# Fitting a nanobody to the helices of FliS

A surface that mixes oily side chains with carboxylates poses a chemical problem: a binder must cover the oily parts without stripping water from charges it cannot pair. This helical site on the flagellar secretion chaperone FliS, from a Gammaproteobacteria bacterium, is such a surface.

Target sequence: MNMTAATVAIDEYRSSGVLGDVERSDAHGLVNLLFKGAIDHMLAANGYIERKQKQEKAVRITKAIAILDGLRSSLNIVDGGEIAQNLDDLYDYMQRRLVVANADDDASIINEVMGLLREIQEAWNTMPYEARI

Starting nanobody: QVQLQESGGGLVQAGGSLRLSCAVSGSILSIKSIGWYRQAPGKQREFVASINVLLSTKYRDSVKGRFTISRDNAKNTVYLQMNSLKPEDTAVYYCNAEPYSPGPGEPGEDYWGQGTQVTVSS

All structures and binding effects here are computed, not measured. Numbering is sequential along each chain, with no antibody scheme.

At the start, the binder's CDR1 loop rests Leu29 on target Asp89, Leu90 and Tyr93, and pairs Lys32 with target Glu119. In CDR2, Val53, Leu54 and Leu55 cover a patch including target Ile83, Leu90, Leu116 and Ile120. The Val53 backbone and framework Asn73 hydrogen-bond to target Asn86, while CDR3 contributes Tyr100. Each step mutates the best design so far, the incumbent, and is judged against it.

## CDR3 and the central patch

Step 1 makes Y100N, and the variant shows better predicted binding. In CDR3, the tyrosine lies against target Gly115 and Leu116, whereas asparagine touches only Leu116. A small polar group may suit these acidic surroundings, though the contacts alone do not explain the gain. Y100N is kept.

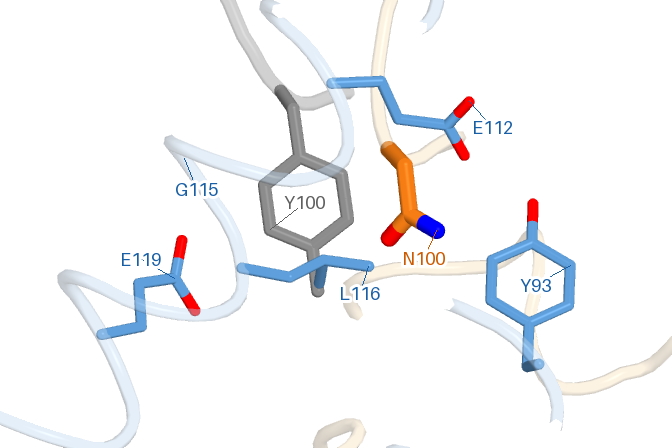
Y100N near target Glu112, Gly115 and Leu116, with the old side chain gray, the new one orange and target residues blue. The close-ups each come from a single predicted structure, whose polar contacts are dashed; the description keeps to bonds found in a majority of the models.

Step 2 combines L29M, V53W and L55Y, and the modelled interface is far worse than the incumbent's. The original CDR1 and CDR2 residues cover target Ile83, Leu90 and Leu116, but the variant cannot be placed reliably. Two added rings may crowd this patch. The incumbent stays.

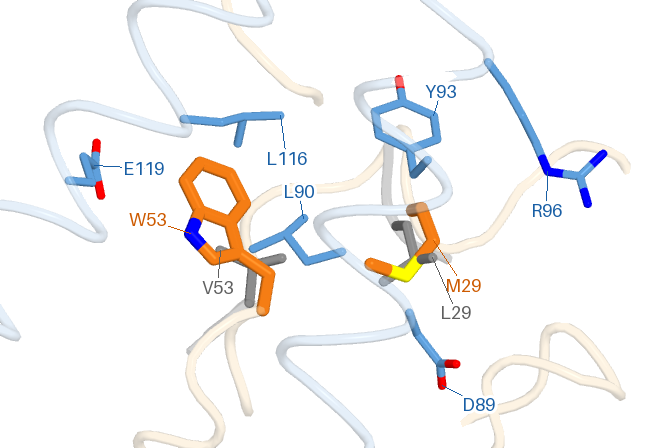
V53W and L29M near target Leu90, Tyr93 and Leu116.

With I34M, N52D and N100Y in step 3, the predicted interaction is severely undermined. Ile34 in CDR1 and Asn52 in CDR2 have no lasting target contacts, and Asn100 touches target Leu116. The variant's position is uncertain. Altered loop support or extra negative charge could add to the cost of undoing step 1. None is kept.

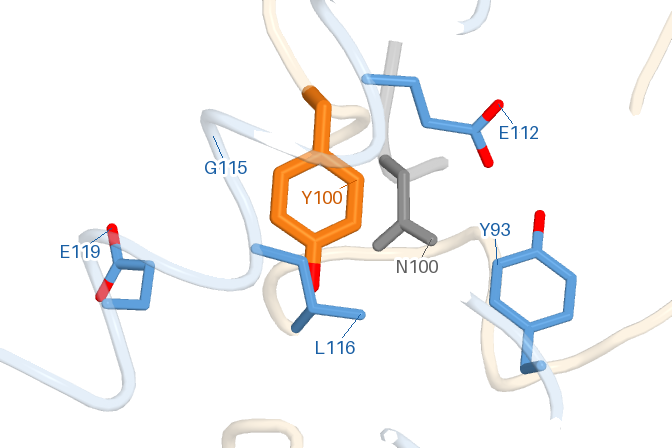
N100Y near target Gly115 and Leu116.

Following L29F, L55F and N100K in step 4, the binder is expected to hold FliS far less tightly. All three CDRs change at once, opposite target Tyr93, Ile83 and Leu116 respectively. No dependable arrangement emerges, so the two rings and the new charge cannot be judged separately. The set is dropped.

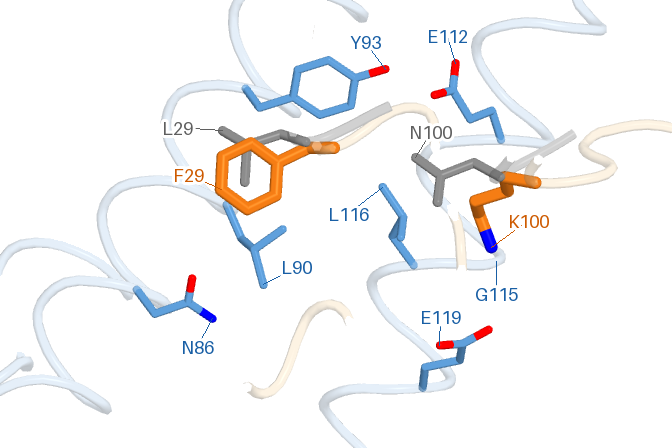
L29F and N100K laid onto the earlier design's pose, near target Leu90, Tyr93 and Leu116.

Step 5 tries V53M and L55T, which leave the incumbent much the better predicted binder. Val53 sits on target Leu90 and Leu116, and Leu55 on target Glu82, Ile83 and Asn86. Lengthening one and shortening the other may spoil the fit of CDR2, but the model is too uncertain to show how.

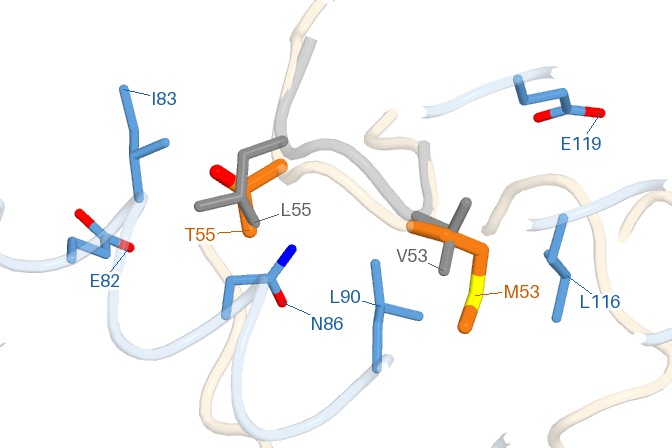
V53M and L55T laid onto the earlier design's pose, near target Ile83, Asn86 and Leu90.

## CDR1 and CDR2, from target Tyr93 to Ile120

In step 6, the L29M and L55F variant shows poorer predicted binding. Met29 keeps leucine's partners, while Phe55 retains target Glu82 and Asn86 but loses Ile83. The salt bridge from binder Lys32 also goes, as does a hydrogen bond from binder Asn73 to target Asp89. Both replacements are hydrophobic, which suggests that shape matters too. Neither is kept.

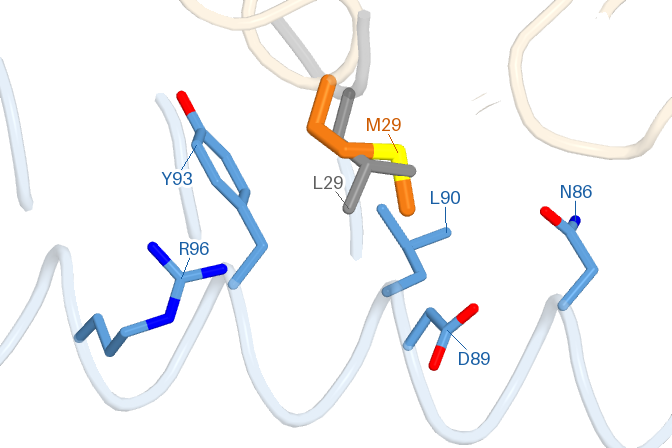
L29M near target Asp89, Leu90 and Tyr93.

Step 7 brings S30R, L54A and P102D, and the computed interface is worse than the incumbent's. Leu54 lies against target Glu119 and Ile120, which alanine only grazes. Arg30 in CDR1 stays peripheral, and Asp102 in CDR3 gains contact with target Asn111. Other contacts form, including a hydrogen bond from binder Asn100 to the target's Glu112 backbone, but those from binder Leu29 and Asn73 to target Asp89 disappear. Lost burial at position 54 may outweigh the gains. The incumbent stays.

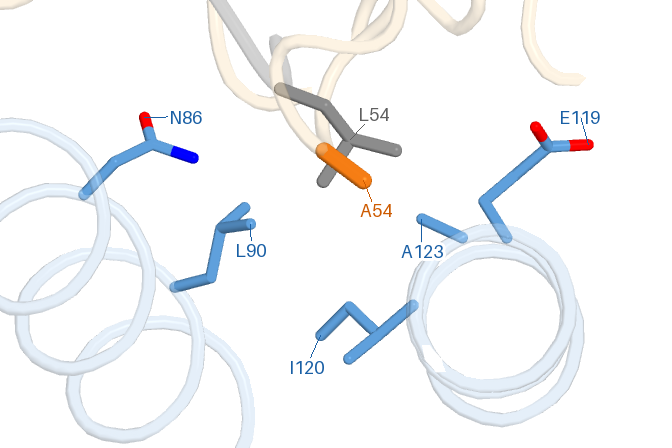
L54A near target Glu119, Ile120 and Ala123.

With L29D, K32T and L54F in step 8, the modelled interaction is badly weakened. No trustworthy placement results, but chemistry suggests possible causes. Asp29 puts an acid where leucine meets target Asp89, Thr32 cannot replace lysine's salt bridge to target Glu119, and Phe54 needs more room beside target Ile120. All are discarded.

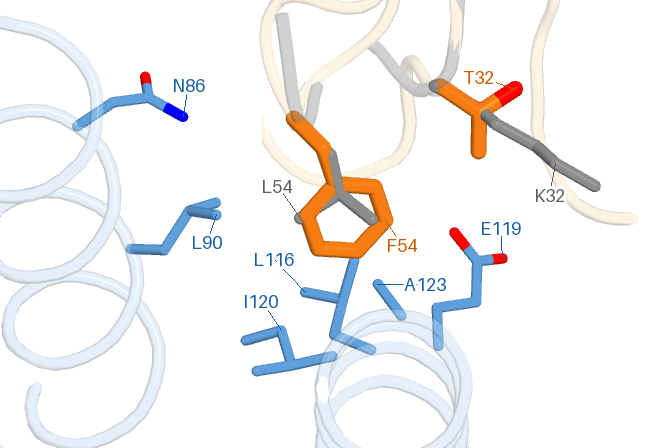
L54F and K32T laid onto the earlier design's pose, near target Glu119 and Ile120.

Following S33N, V53T and P104E in step 9, the binder is predicted to bind more tightly. Thr53 keeps the backbone hydrogen bond to target Asn86 but gives up valine's contacts with target Leu90 and Leu116. Positions 33 in CDR1 and 104 in CDR3 make no persistent contact before or after, so the contacts leave this gain unexplained. All three carry forward.

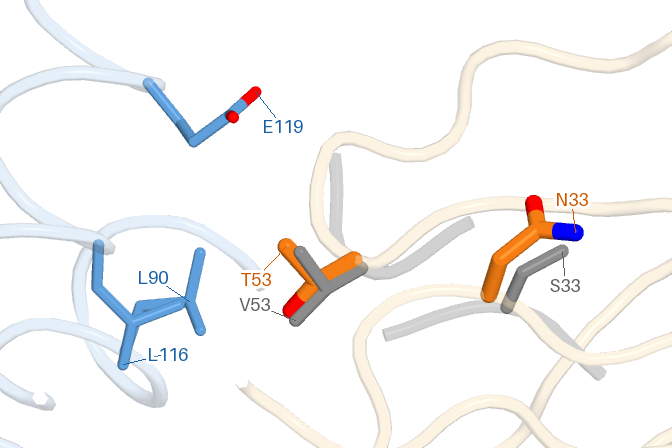
V53T and S33N with target Leu90, Leu116 and Glu119.

Step 10 pairs L29Y with L54A, and the incumbent remains by far the better predicted binder. The two leucines cover target Leu90, Tyr93 and Ile120, and without them the model settles on no clear complex. Trimming position 54 may again cost burial, while the tyrosine hydroxyl may be hard to accommodate.

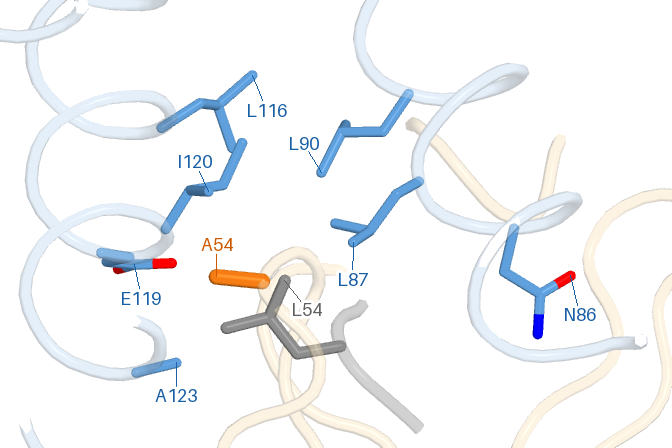
L54A among target Leu87, Leu90 and Ile120.

## The rim around target Glu112 and Tyr93

Step 11 makes N100L alone, and the variant shows far poorer predicted binding. In the current incumbent, Asn100 touches target Leu116 and both contacts and hydrogen-bonds to target Glu112. Leucine keeps only Leu116. The two side chains are similar in size, so the loss probably reflects the amide's ability to donate a hydrogen bond. Asn100 stays.

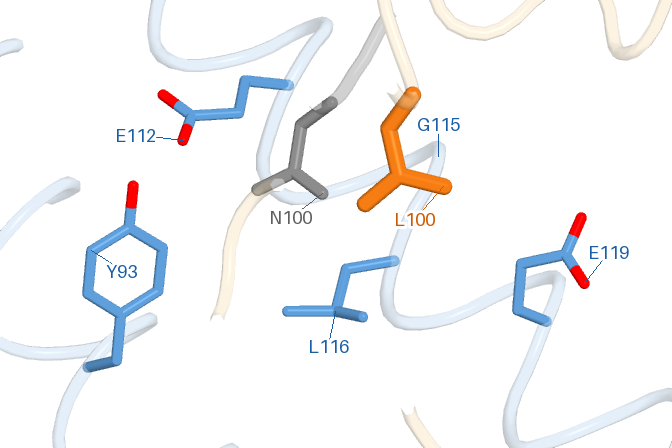
N100L near target Glu112 and Leu116.

For T53I and S101N in step 12, the predicted interface is worse than the incumbent's. Ile53 preserves the backbone bond to target Asn86. In CDR3, Ser101 only skims the surface, whereas Asn101 bonds to the target's Ser108 backbone and leans on its Glu112. Binder Ser27 also gains target Tyr93. However, binder Asn100 loses its hold on Glu112, perhaps displaced by its new neighbour. Both mutations are dropped.

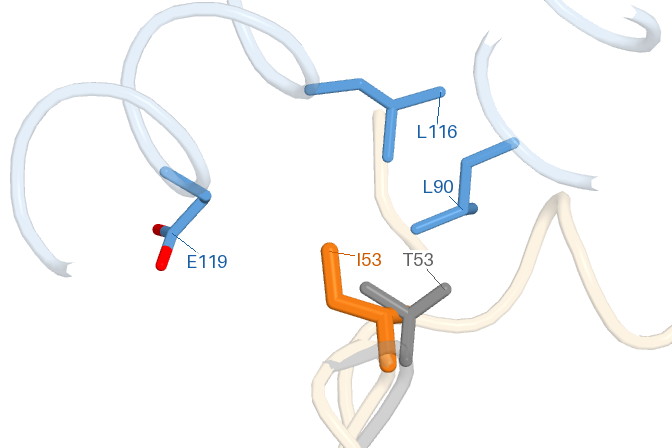
T53I near target Leu90, Leu116 and Glu119.

With L29F, S30R and P102D in step 13, the computed interaction is undermined. Phe29 keeps leucine's partners, and position 102 stays marginal. Unlike serine, Arg30 forms a salt bridge with target Glu112, but it also approaches the positive target Arg97, and binder Asn100 again loses Glu112. The new bridge may cost more than it earns. The incumbent stays.

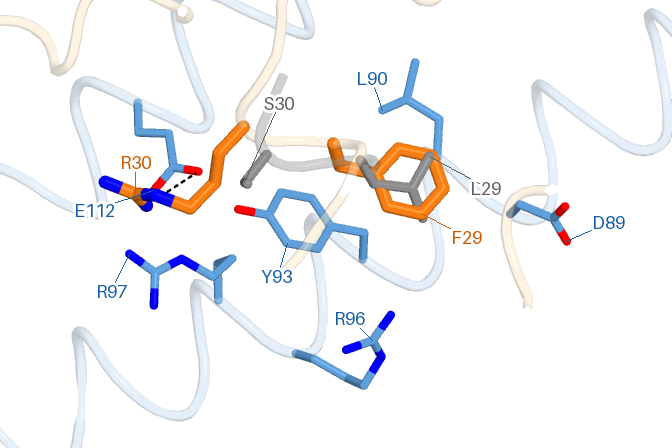
L29F and S30R near target Tyr93, Arg97 and Glu112.

Following L29F and G103A in step 14, the binder is expected to bind more tightly. Phe29 meets target Asp89, Leu90 and Tyr93, as leucine does. Ala103 in CDR3 loses glycine's backbone bond to target Asn111, and binder Asn73 loses its bond to target Asp89. The ring may cover its patch better, or alanine may stiffen the loop, but neither effect is isolated. Both are kept, so the losses in steps 4 and 13 do not rule out Phe29.

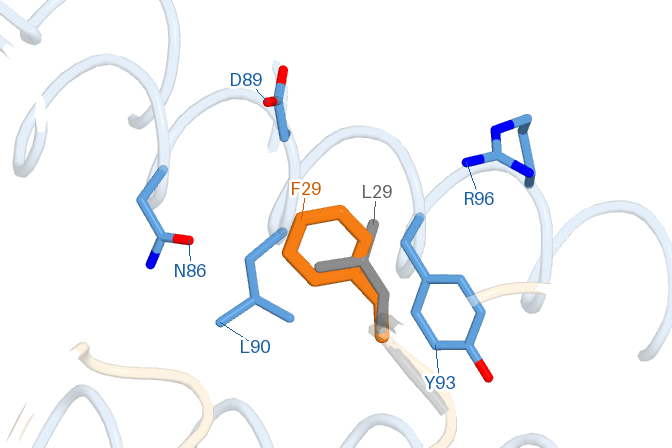
L29F near target Asp89, Leu90 and Tyr93.

## The CDR2 tip and its neighbours

Step 15 introduces I31L, I34V and T53V, and the variant is predicted to outperform the incumbent. Restored Val53 keeps the backbone bond to target Asn86 and regains contact with target Leu90. CDR1 positions 31 and 34 have no regular target contact in either form, though they could adjust loop shape. The credit cannot be divided, and all three carry forward.

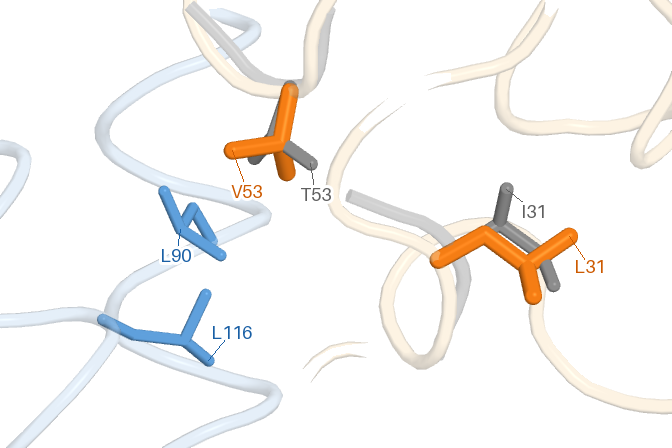
T53V and I31L with target Leu90 and Leu116.

In step 16, the S30G and L55D variant shows far poorer predicted binding. Position 30 only brushes target Tyr93 and Glu112 either way. Asp55 trades leucine's packing against target Glu82 and Asn86 for a hydrogen bond to Asn86. That bond probably cannot repay the lost packing and the repulsion from Glu82. Neither is kept.

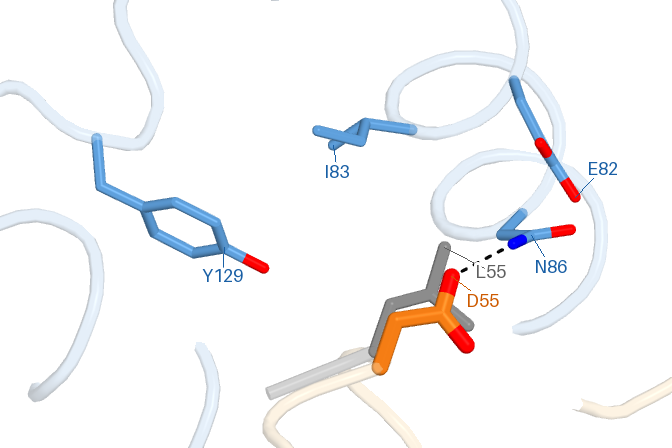
L55D near target Glu82, Ile83 and Asn86.

For V53Y in step 17, the modelled interface is worse than the incumbent's. Tyrosine keeps the backbone bond to target Asn86, exchanges target Leu90 for Leu116 and hydrogen-bonds to target Glu119, which also regains its salt bridge with binder Lys32. Added polar contacts must pay for displaced water, and valine's compact fit seems worth more. Val53 stays.

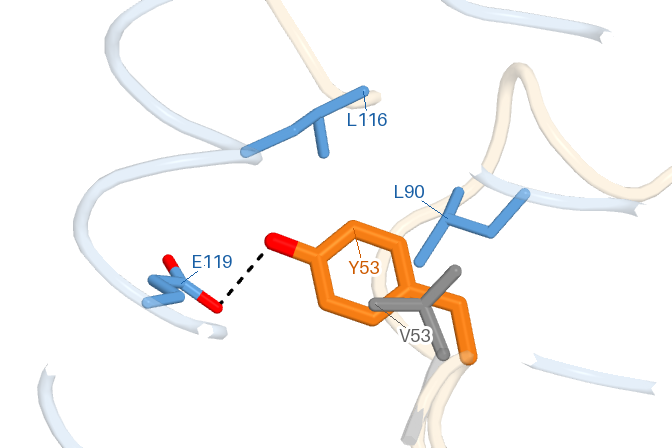
V53Y near target Leu90, Leu116 and Glu119.

Step 18 combines L54A and N100R, and the incumbent remains the better predicted binder. Ala54 scarcely reaches target Ile120, where leucine sits firmly. Arg100 keeps target Leu116 but swaps the hydrogen bond to Glu112 for a salt bridge to Glu119. The binder shifts: Val53 gains target Leu116 and Glu119, framework Arg71 replaces it in bonding to target Asn86, and binder Ser27 and Leu55 lose target Tyr93 and Glu82 respectively. Either mutation could drive this movement, and neither is kept.

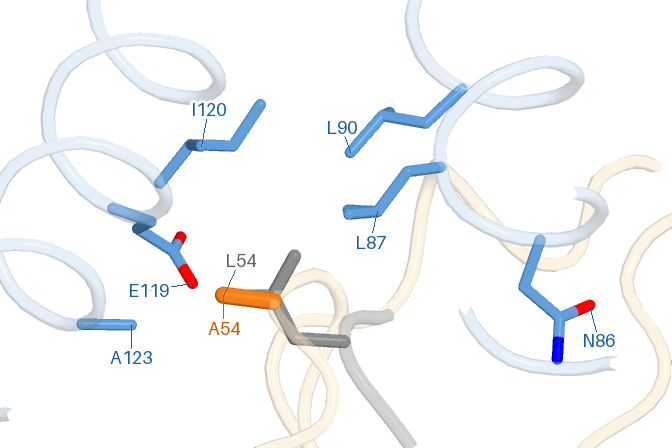
L54A near target Asn86, Glu119 and Ile120.

## The whole interface

The best design is the incumbent from step 15: QVQLQESGGGLVQAGGSLRLSCAVSGSIFSLKNVGWYRQAPGKQREFVASINVLLSTKYRDSVKGRFTISRDNAKNTVYLQMNSLKPEDTAVYYCNAEPNSPAEGEPGEDYWGQGTQVTVSS

It carries L29F, I31L, S33N, I34V, Y100N, G103A and P104E, with position 53 back at valine. Its predicted binding is far better than the starting nanobody's, and its interface is modelled with confidence.

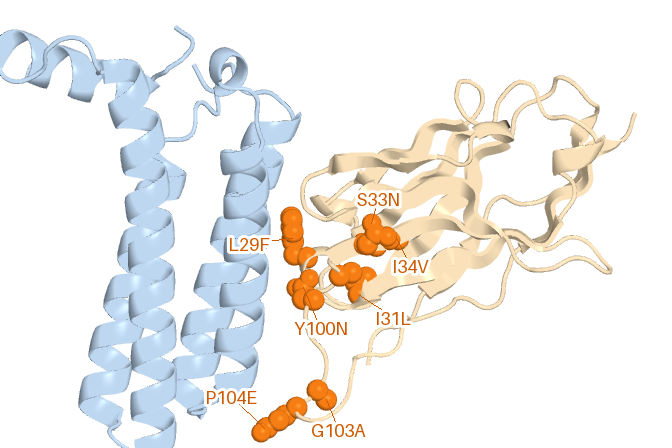
The final complex, with the target pale blue, the binder pale orange and side chains that differ from the start as orange spheres.

The predictions favor a hydrophobic centre with neutral hydrogen-bonding groups around it. Binder position 29 suits phenylalanine or leucine over target Asp89, Leu90 and Tyr93, with binder Ser27 alongside. Position 53 suits compact valine or threonine, its backbone joining binder Asn73 in bonding to target Asn86. Leucines at 54 and 55 cover target Ile120 and the Glu82–Asn86 edge, and asparagine at 100 bonds to target Glu112 while touching Leu116.

The predictions disfavor tyrosine at 53 and leucine at 100, each tested alone. Combined mutations also argue, less directly, against other large residues at 53, alanine at 54, acids at 29 or 55, and neighbours that take Glu112 away from Asn100. On this surface, an extra salt bridge or hydrogen bond is not expected to help if it disturbs the existing fit.